User: What chemical problem does this site pose for a binder?

Expert: The target is a bacterial DAGKc domain-containing protein, and the site is a largely helical surface rich in leucine, isoleucine and aromatic side chains, with some lysines and arginines. A binder has to shield the greasy parts from water while accommodating those charges. Every structure and binding change discussed here comes from computation, not from experiment.

User: The target sequence is: MKYAIITNPSSGKMTADQKRSALSKAAEVLQAEIHGLDTTSPSQFAQCARELASRCDVLVIAGGDGTFSDVINAIDTSQTTIAYLPMGSGNALRHVLKYKGDMVYMSVRIKMGKIHYFDLIECDGKKLSLSASIGIEGKVLELRERYRSKNVTGFSSYLKALGGVYLRPYKRPAAQVIVDDNELYVPELFTLVVAKQPYYGYGMNVIPQARPGDGRLHVLCLNCHFLKALLGGITAFTIGNRVGLYQSGKQVRVKLDRPMLLQLDGNLAWEAKDFSFCVLPSALRIKY

The starting design, a 63-residue minibinder, is: FEDFDFDKYDNLVISKSTLEMLVRNVVINAESMDDEDKKDFAEFFNSDMFKEVLKVQGVKLID

This is the structural model for those sequences.
């Protein structure tokens, strides 16, 4: 099989040279060239991904959740087999793939691995993702970037951002959540998660029931008091979260009493009062 | 932890020892965290920021 590695120069803390060095052994194992580091815009990176997809058997996405998201939204995933090489420790997808060991180990896993079929979420007919949420996550993401700019990094930046959001009053929207034929009214929505896989970063098991290939969207609504949500979040790192209202289905509609920010795969997306999600069964071919 | 009653905590009251036990359990048992992540986790839950979060959110700590 012919492998190509794509990575994005503009994400994370590493320089282009550091990324090339970090991927050198993976490139050797896969007999693959490293691409994308000379791109200077999101558009140019997307074009690089599309060109590589036409020239390789497996497009290896090296980076974080954002790089993964950018590539799967740039290419035709029905025509291209992908693989993933996580860079850094906080990536959600590495836990789904059950990756262990270093870059060499993961590269050997990809080379000797099997093609699996994951479903994708189509969000408002605009973007594909493995997870989506509406609620407090947007503010957490904004605050985390501020802590990172003040040299607070890693898991500490995430935890401080989470704490920082709770230091201010958060007015919870009212929401109507429709999963296929099931309707739920949520008068004080803390967060709504629609996912194809269980994890947030650092192995936080938010929806233990979620499976990437079962043809269904997994929906969690949090409408509980702060303490119960906190304890769910703490236990998500061990037994998995047990808090919130759970449902699964093939289509999800969310109607809010005010505009709310959507996050997709750990990145800010857009603001709206109405969101629609549908499952795209077996839409992603992933080798691992 | 399968016996943990999440519904008990709808009224924003928890003992200091229960909260400390839950945090310690993550530090000891979370397979997904390296030593640096576990240190960050423990430090956050002992921080002045977290204490202020509990106060603002109305959580009552009891003995």

What does Leu22Val do in the binder's first helix?

Expert: Leu22 only grazes the target's Leu231, Ile234 and Thr235. The substitution is expected to enhance affinity, and this mutant becomes the running best. Val22 rests against Leu231 and Ile234, while binder Phe6 gains target Ile239 and binder Phe45 loses target Leu230. The shorter, branched side chain probably fits more snugly against the target helix.

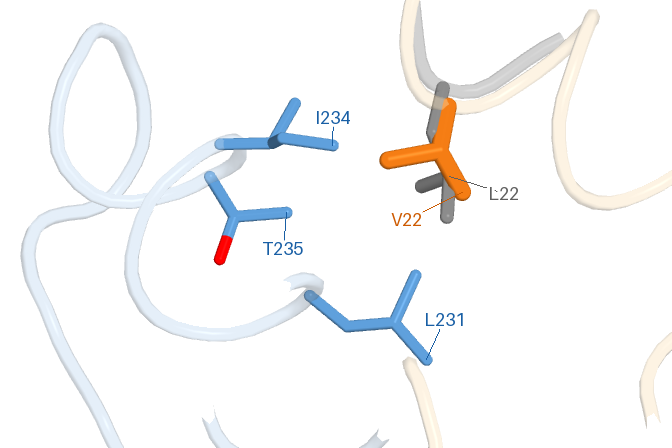
Leu22Val beside target Leu231, Ile234 and Thr235, with the old side chain gray, the new one orange and target residues blue. In every panel, a dashed line is a polar contact in that particular model; a bond that most other predictions lack is treated as absent in the text.

User: What about Tyr9His together with Val13Gly?

Expert: Tyr9, in a binder loop, lies against target Leu227 and Leu231, and Val13, in the strand, just brushes Leu227. Predicted affinity falls sharply, so the pair is dropped. His9 only skims target Lys228, and Gly13 stays marginal. Binder Phe4 and Phe6 both lose Leu231, and Phe1 finds target Val177, Val179 and Leu184, suggesting a rearranged N-terminal loop. Histidine may cover the leucines poorly, or glycine may loosen the strand; the two effects cannot be separated.

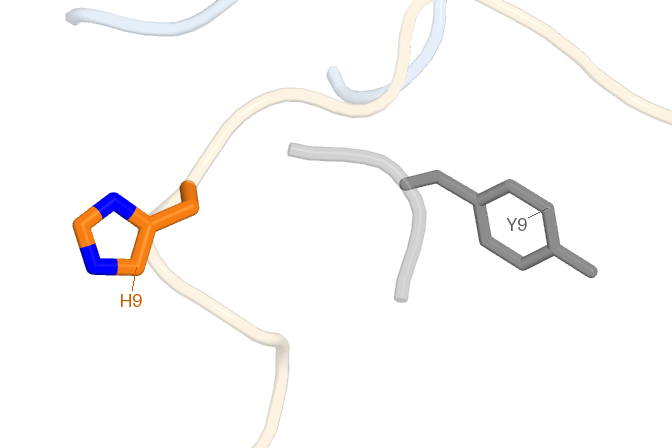
Tyr9His, with the earlier binder superimposed on the new pose and no target residue near enough to draw.

User: And Phe6Thr with Phe45Glu?

Expert: Phe6 reaches from the N-terminal loop to target Lys228, Leu231, Gly232, Thr235, Ile239, Arg242 and Val243. Phe45, in the second helix, meets target Ile234. The pair is predicted to destabilize the complex severely and is discarded. No reliable binding arrangement emerges, so new contacts cannot be described. Losing a well-surrounded ring and putting a charge beside isoleucine are both plausible causes.

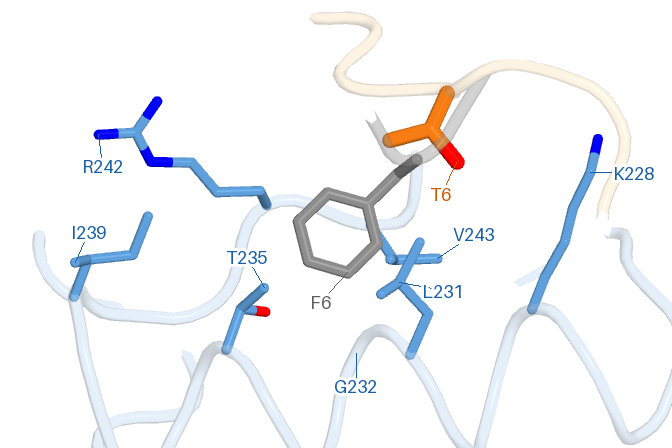
Phe6Thr with target Lys228, Leu231, Gly232, Thr235, Ile239, Arg242 and Val243.

User: How does Ala30Ser fare?

Expert: Ala30 sits in the loop after the first helix, touching target Phe237. Serine is predicted to be neutral and is not kept. Its hydroxyl hydrogen-bonds to the Phe237 backbone, which may merely repay the cost of taking a polar group out of water.

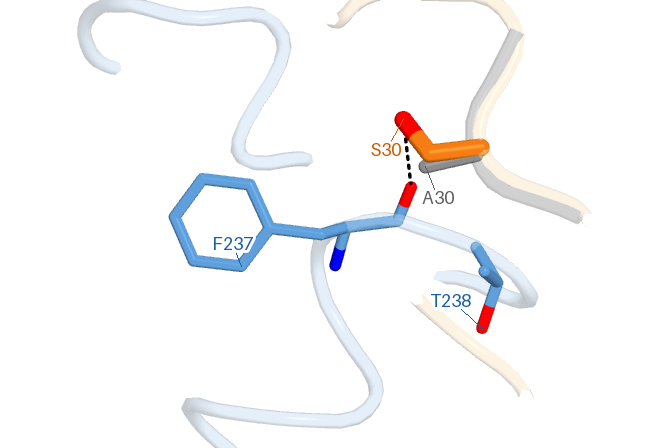
Ala30Ser with target Phe237 and Thr238.

User: What happens with Val56Ala in the third helix?

Expert: Val56 leans on target Leu167. Predicted affinity hardly moves, and valine stays. Ala56 makes only a glancing contact with target Tyr166, and binder Glu52 also loses Leu167, so these contacts seem to contribute little.

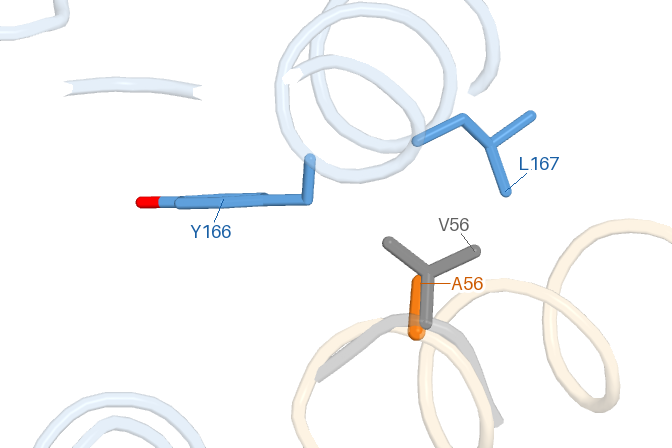
Val56Ala with target Tyr166 and Leu167.

User: What of Leu12Gly combined with Met33Leu?

Expert: Both are loop positions. Leu12 lightly touches target His225, Phe226 and Leu227 in the running best, while Met33 lies against target Phe155 and Phe237. Predicted affinity rises, and both substitutions join Val22 in the new running best.

Leu33 keeps both phenylalanines and adds target Tyr202, while Gly12 remains at the fringe. Binder Asp10 trades its salt bridge with target Lys228 for a hydrogen bond to the His225 backbone. Binder Met49 loses target Lys160, and Val59 loses target Phe226. Leucine may fill the aromatic cluster better, or glycine may let its loop settle differently, but neither is tested alone.

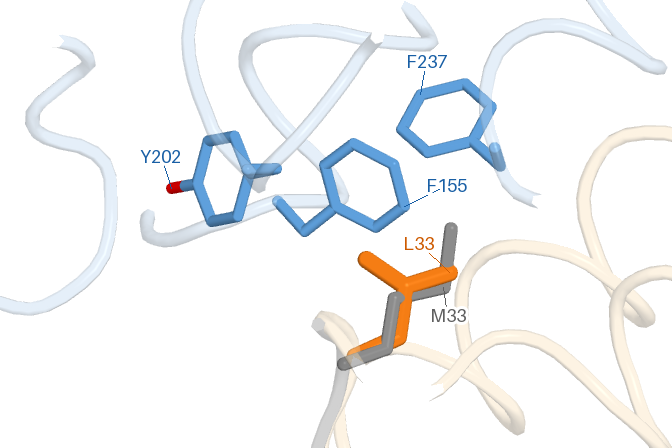
Met33Leu with target Phe155, Tyr202 and Phe237.

User: Does Phe50Tyr change anything?

Expert: Phe50, in the third helix, contacts target Leu230. The substitution is expected to leave affinity about the same and is not adopted. Tyr50 has a weaker touch on Leu230, binder Phe41 loses target Ile234, and Met49 regains Lys160. The added hydroxyl apparently finds nothing useful on the target.

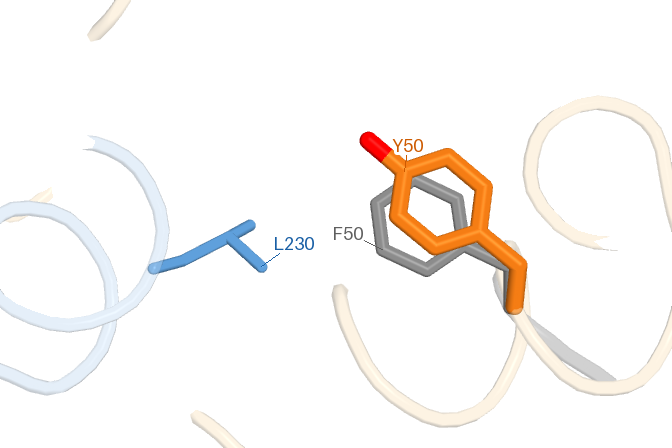
Phe50Tyr with target Leu230.

User: And Asn29Thr?

Expert: Asn29, at the end of the first helix, scarcely reaches target Thr238. The complex is predicted to be about as stable, so asparagine remains. Thr29 is just as peripheral. Binder Val26 gains contact with Thr238 while Asn25 loses its hydrogen bond to it, perhaps an even exchange.

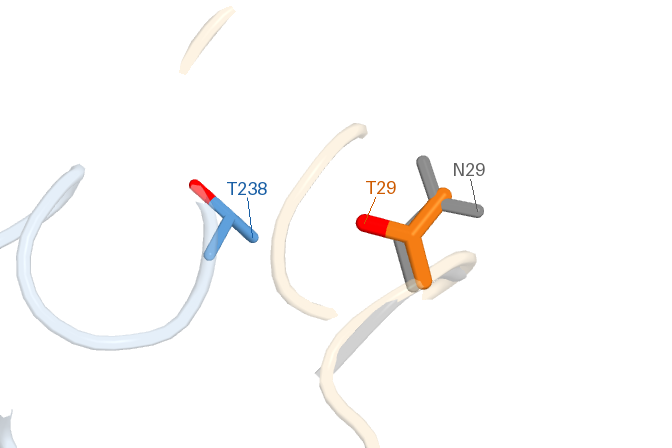
Asn29Thr with target Thr238.

User: What does lengthening the side chain with Asp10Glu do?

Expert: Asp10 hydrogen-bonds to the target's His225 backbone and rests against Lys228. The prediction is neutral, leaving the running best unchanged. Glu10 keeps the hydrogen bond, touches target Cys224 and forms a salt bridge with Lys228. Water probably competes well for these charges, limiting what the bridge is worth.

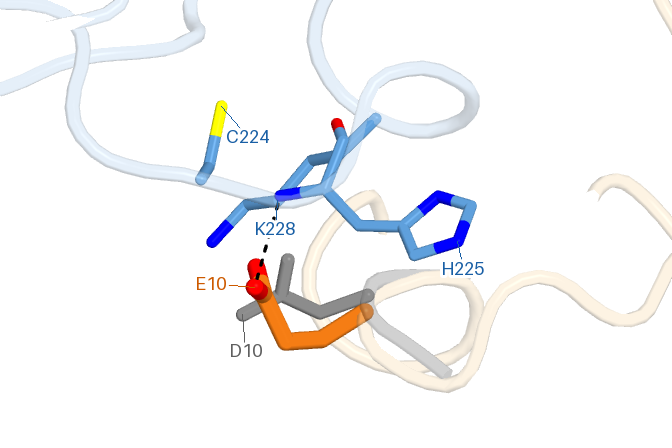
Asp10Glu with target Cys224, His225 and Lys228.

User: How about Val56Met?

Expert: In the current running best, Val56 touches target Leu167, Arg168 and Pro169. Methionine is expected neither to enhance nor to reduce affinity appreciably, and is set aside. Met56 keeps only Leu167. Binder Glu52 loses Leu167, Gln57 loses its hydrogen bond to the Arg168 backbone, and Met49 picks up Lys160. Since alanine is also tolerated, side-chain size seems to matter little here.

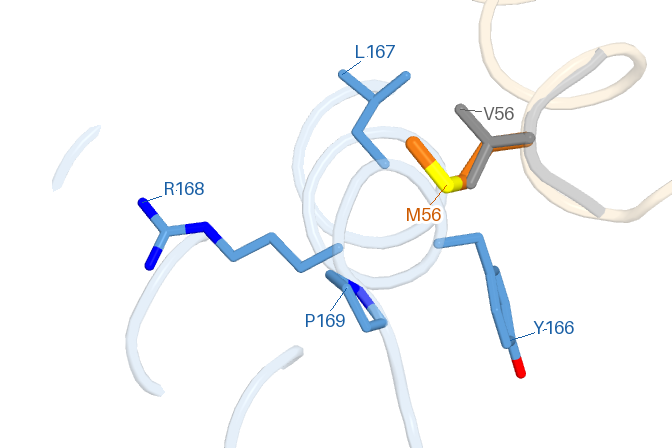
Val56Met with target Tyr166, Leu167, Arg168 and Pro169.

User: And Leu54Ile, in the same helix?

Expert: Leu54 has only a faint contact with target Leu230. Predicted affinity holds level, and leucine is retained. Ile54 has no consistent target contact, so there was probably little to lose.

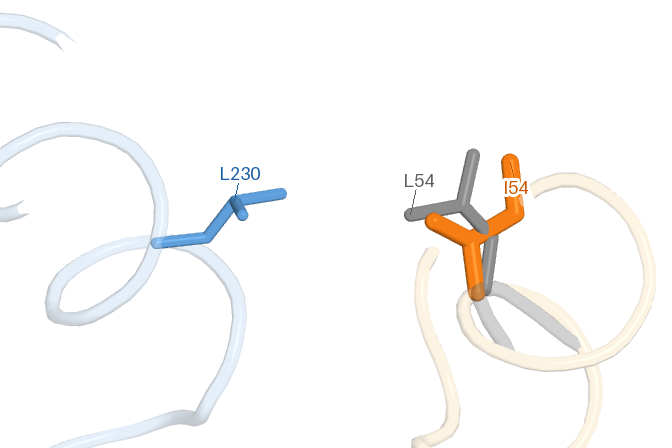
Leu54Ile with target Leu230.

User: What if the charge is removed with Asp10Ser?

Expert: Asp10 still has its hydrogen bond to the His225 backbone and its contact with Lys228. Serine is predicted to be neutral and is not carried forward. Ser10 merely brushes both residues, and binder Phe6 loses target Gly232. Taken with the glutamate result, this suggests that neither the charge nor the hydrogen bond is essential.

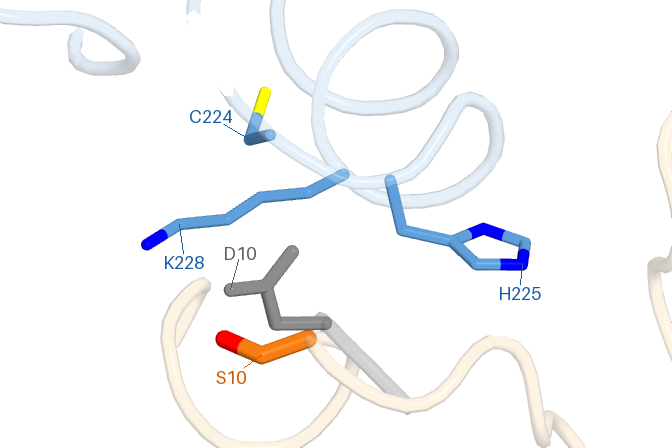
Asp10Ser with target Cys224, His225 and Lys228.

User: What comes of Glu2Asp plus Asn25Tyr?

Expert: Glu2, near the N-terminus, makes a salt bridge with target Arg242 and hydrogen-bonds to it through its own backbone. Asn25, in the first helix, hydrogen-bonds to target Thr238. Together they leave predicted affinity essentially unchanged, and neither is kept. Asp2 preserves both interactions, while Tyr25 lies against Thr238 without the hydrogen bond. Binder Val26 shifts from target Phe237 to Thr238. Similar contacts may simply be replacing one another.

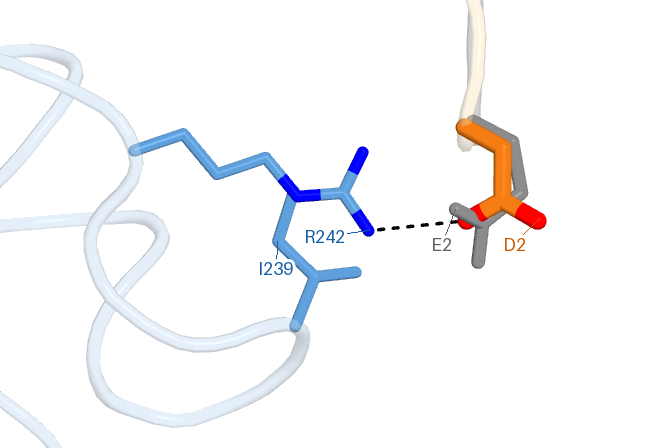
Glu2Asp with target Ile239 and Arg242.

User: And Val53Leu?

Expert: Val53, in the third helix, nestles among target Gly163, Tyr166, Leu167 and Phe226. The substitution is predicted to be neutral, so valine stays. Leu53 keeps all but Tyr166, and binder Glu2 loses its salt bridge with Arg242. Either aliphatic side chain seems able to cover this patch.

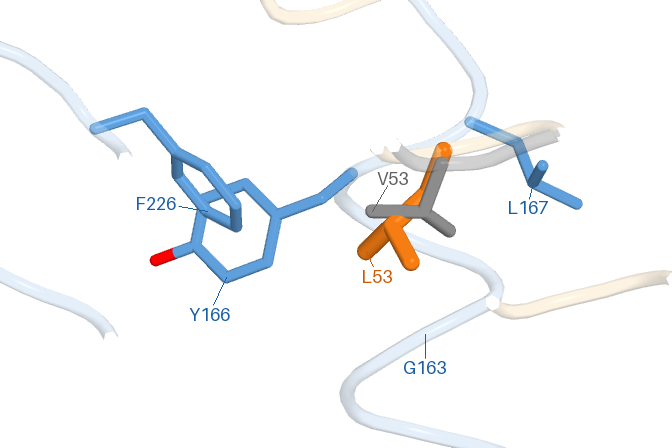
Val53Leu with target Gly163, Tyr166, Leu167 and Phe226.

User: Which design is best overall?

Expert: The one carrying Leu12Gly, Leu22Val and Met33Leu. Its interface is modelled with confidence, and its predicted affinity is far above that of the start.

Its sequence is: FEDFDFDKYDNGVISKSTLEMVVRNVVINAESLDDEDKKDFAEFFNSDMFKEVLKVQGVKLID

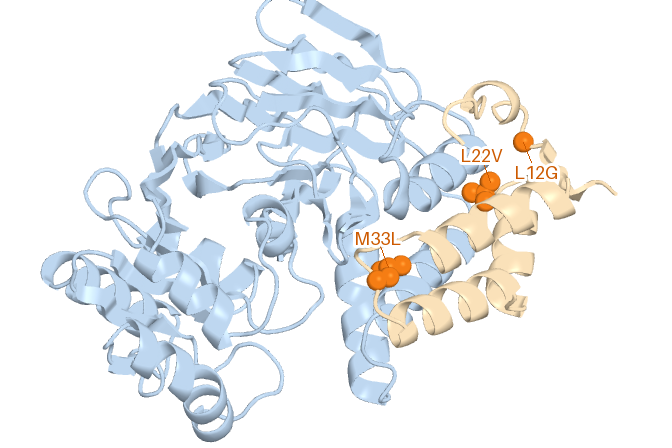
The whole final complex, with the target pale blue, the binder pale orange and side chains that differ from the start as orange spheres.

User: So what does this target want from a binder?

Expert: The predictions favor well-fitted nonpolar side chains. Along the target helix from Leu227 to Ile239, they favor compact valine at binder position 22, the only gain traced to a single substitution. They also favor keeping aromatic Phe6, Tyr9 and Phe45, along with Val13, though these were changed only in pairs. Leucine at 33, among target Phe155, Tyr202 and Phe237, is favored in combination with glycine at 12. Binder Phe41 and Phe44 cover further hydrophobic surface but are untested, and position 53 accepts valine or leucine.

Positions 2, 10, 25, 29, 30, 50, 54 and 56 tolerate the substitutions tried, and an extra hydrogen bond or salt bridge brings no clear predicted gain. What the predictions disfavor is replacing the aromatic rings over the target's hydrophobic helix with smaller polar or charged side chains, at least in the combinations tried.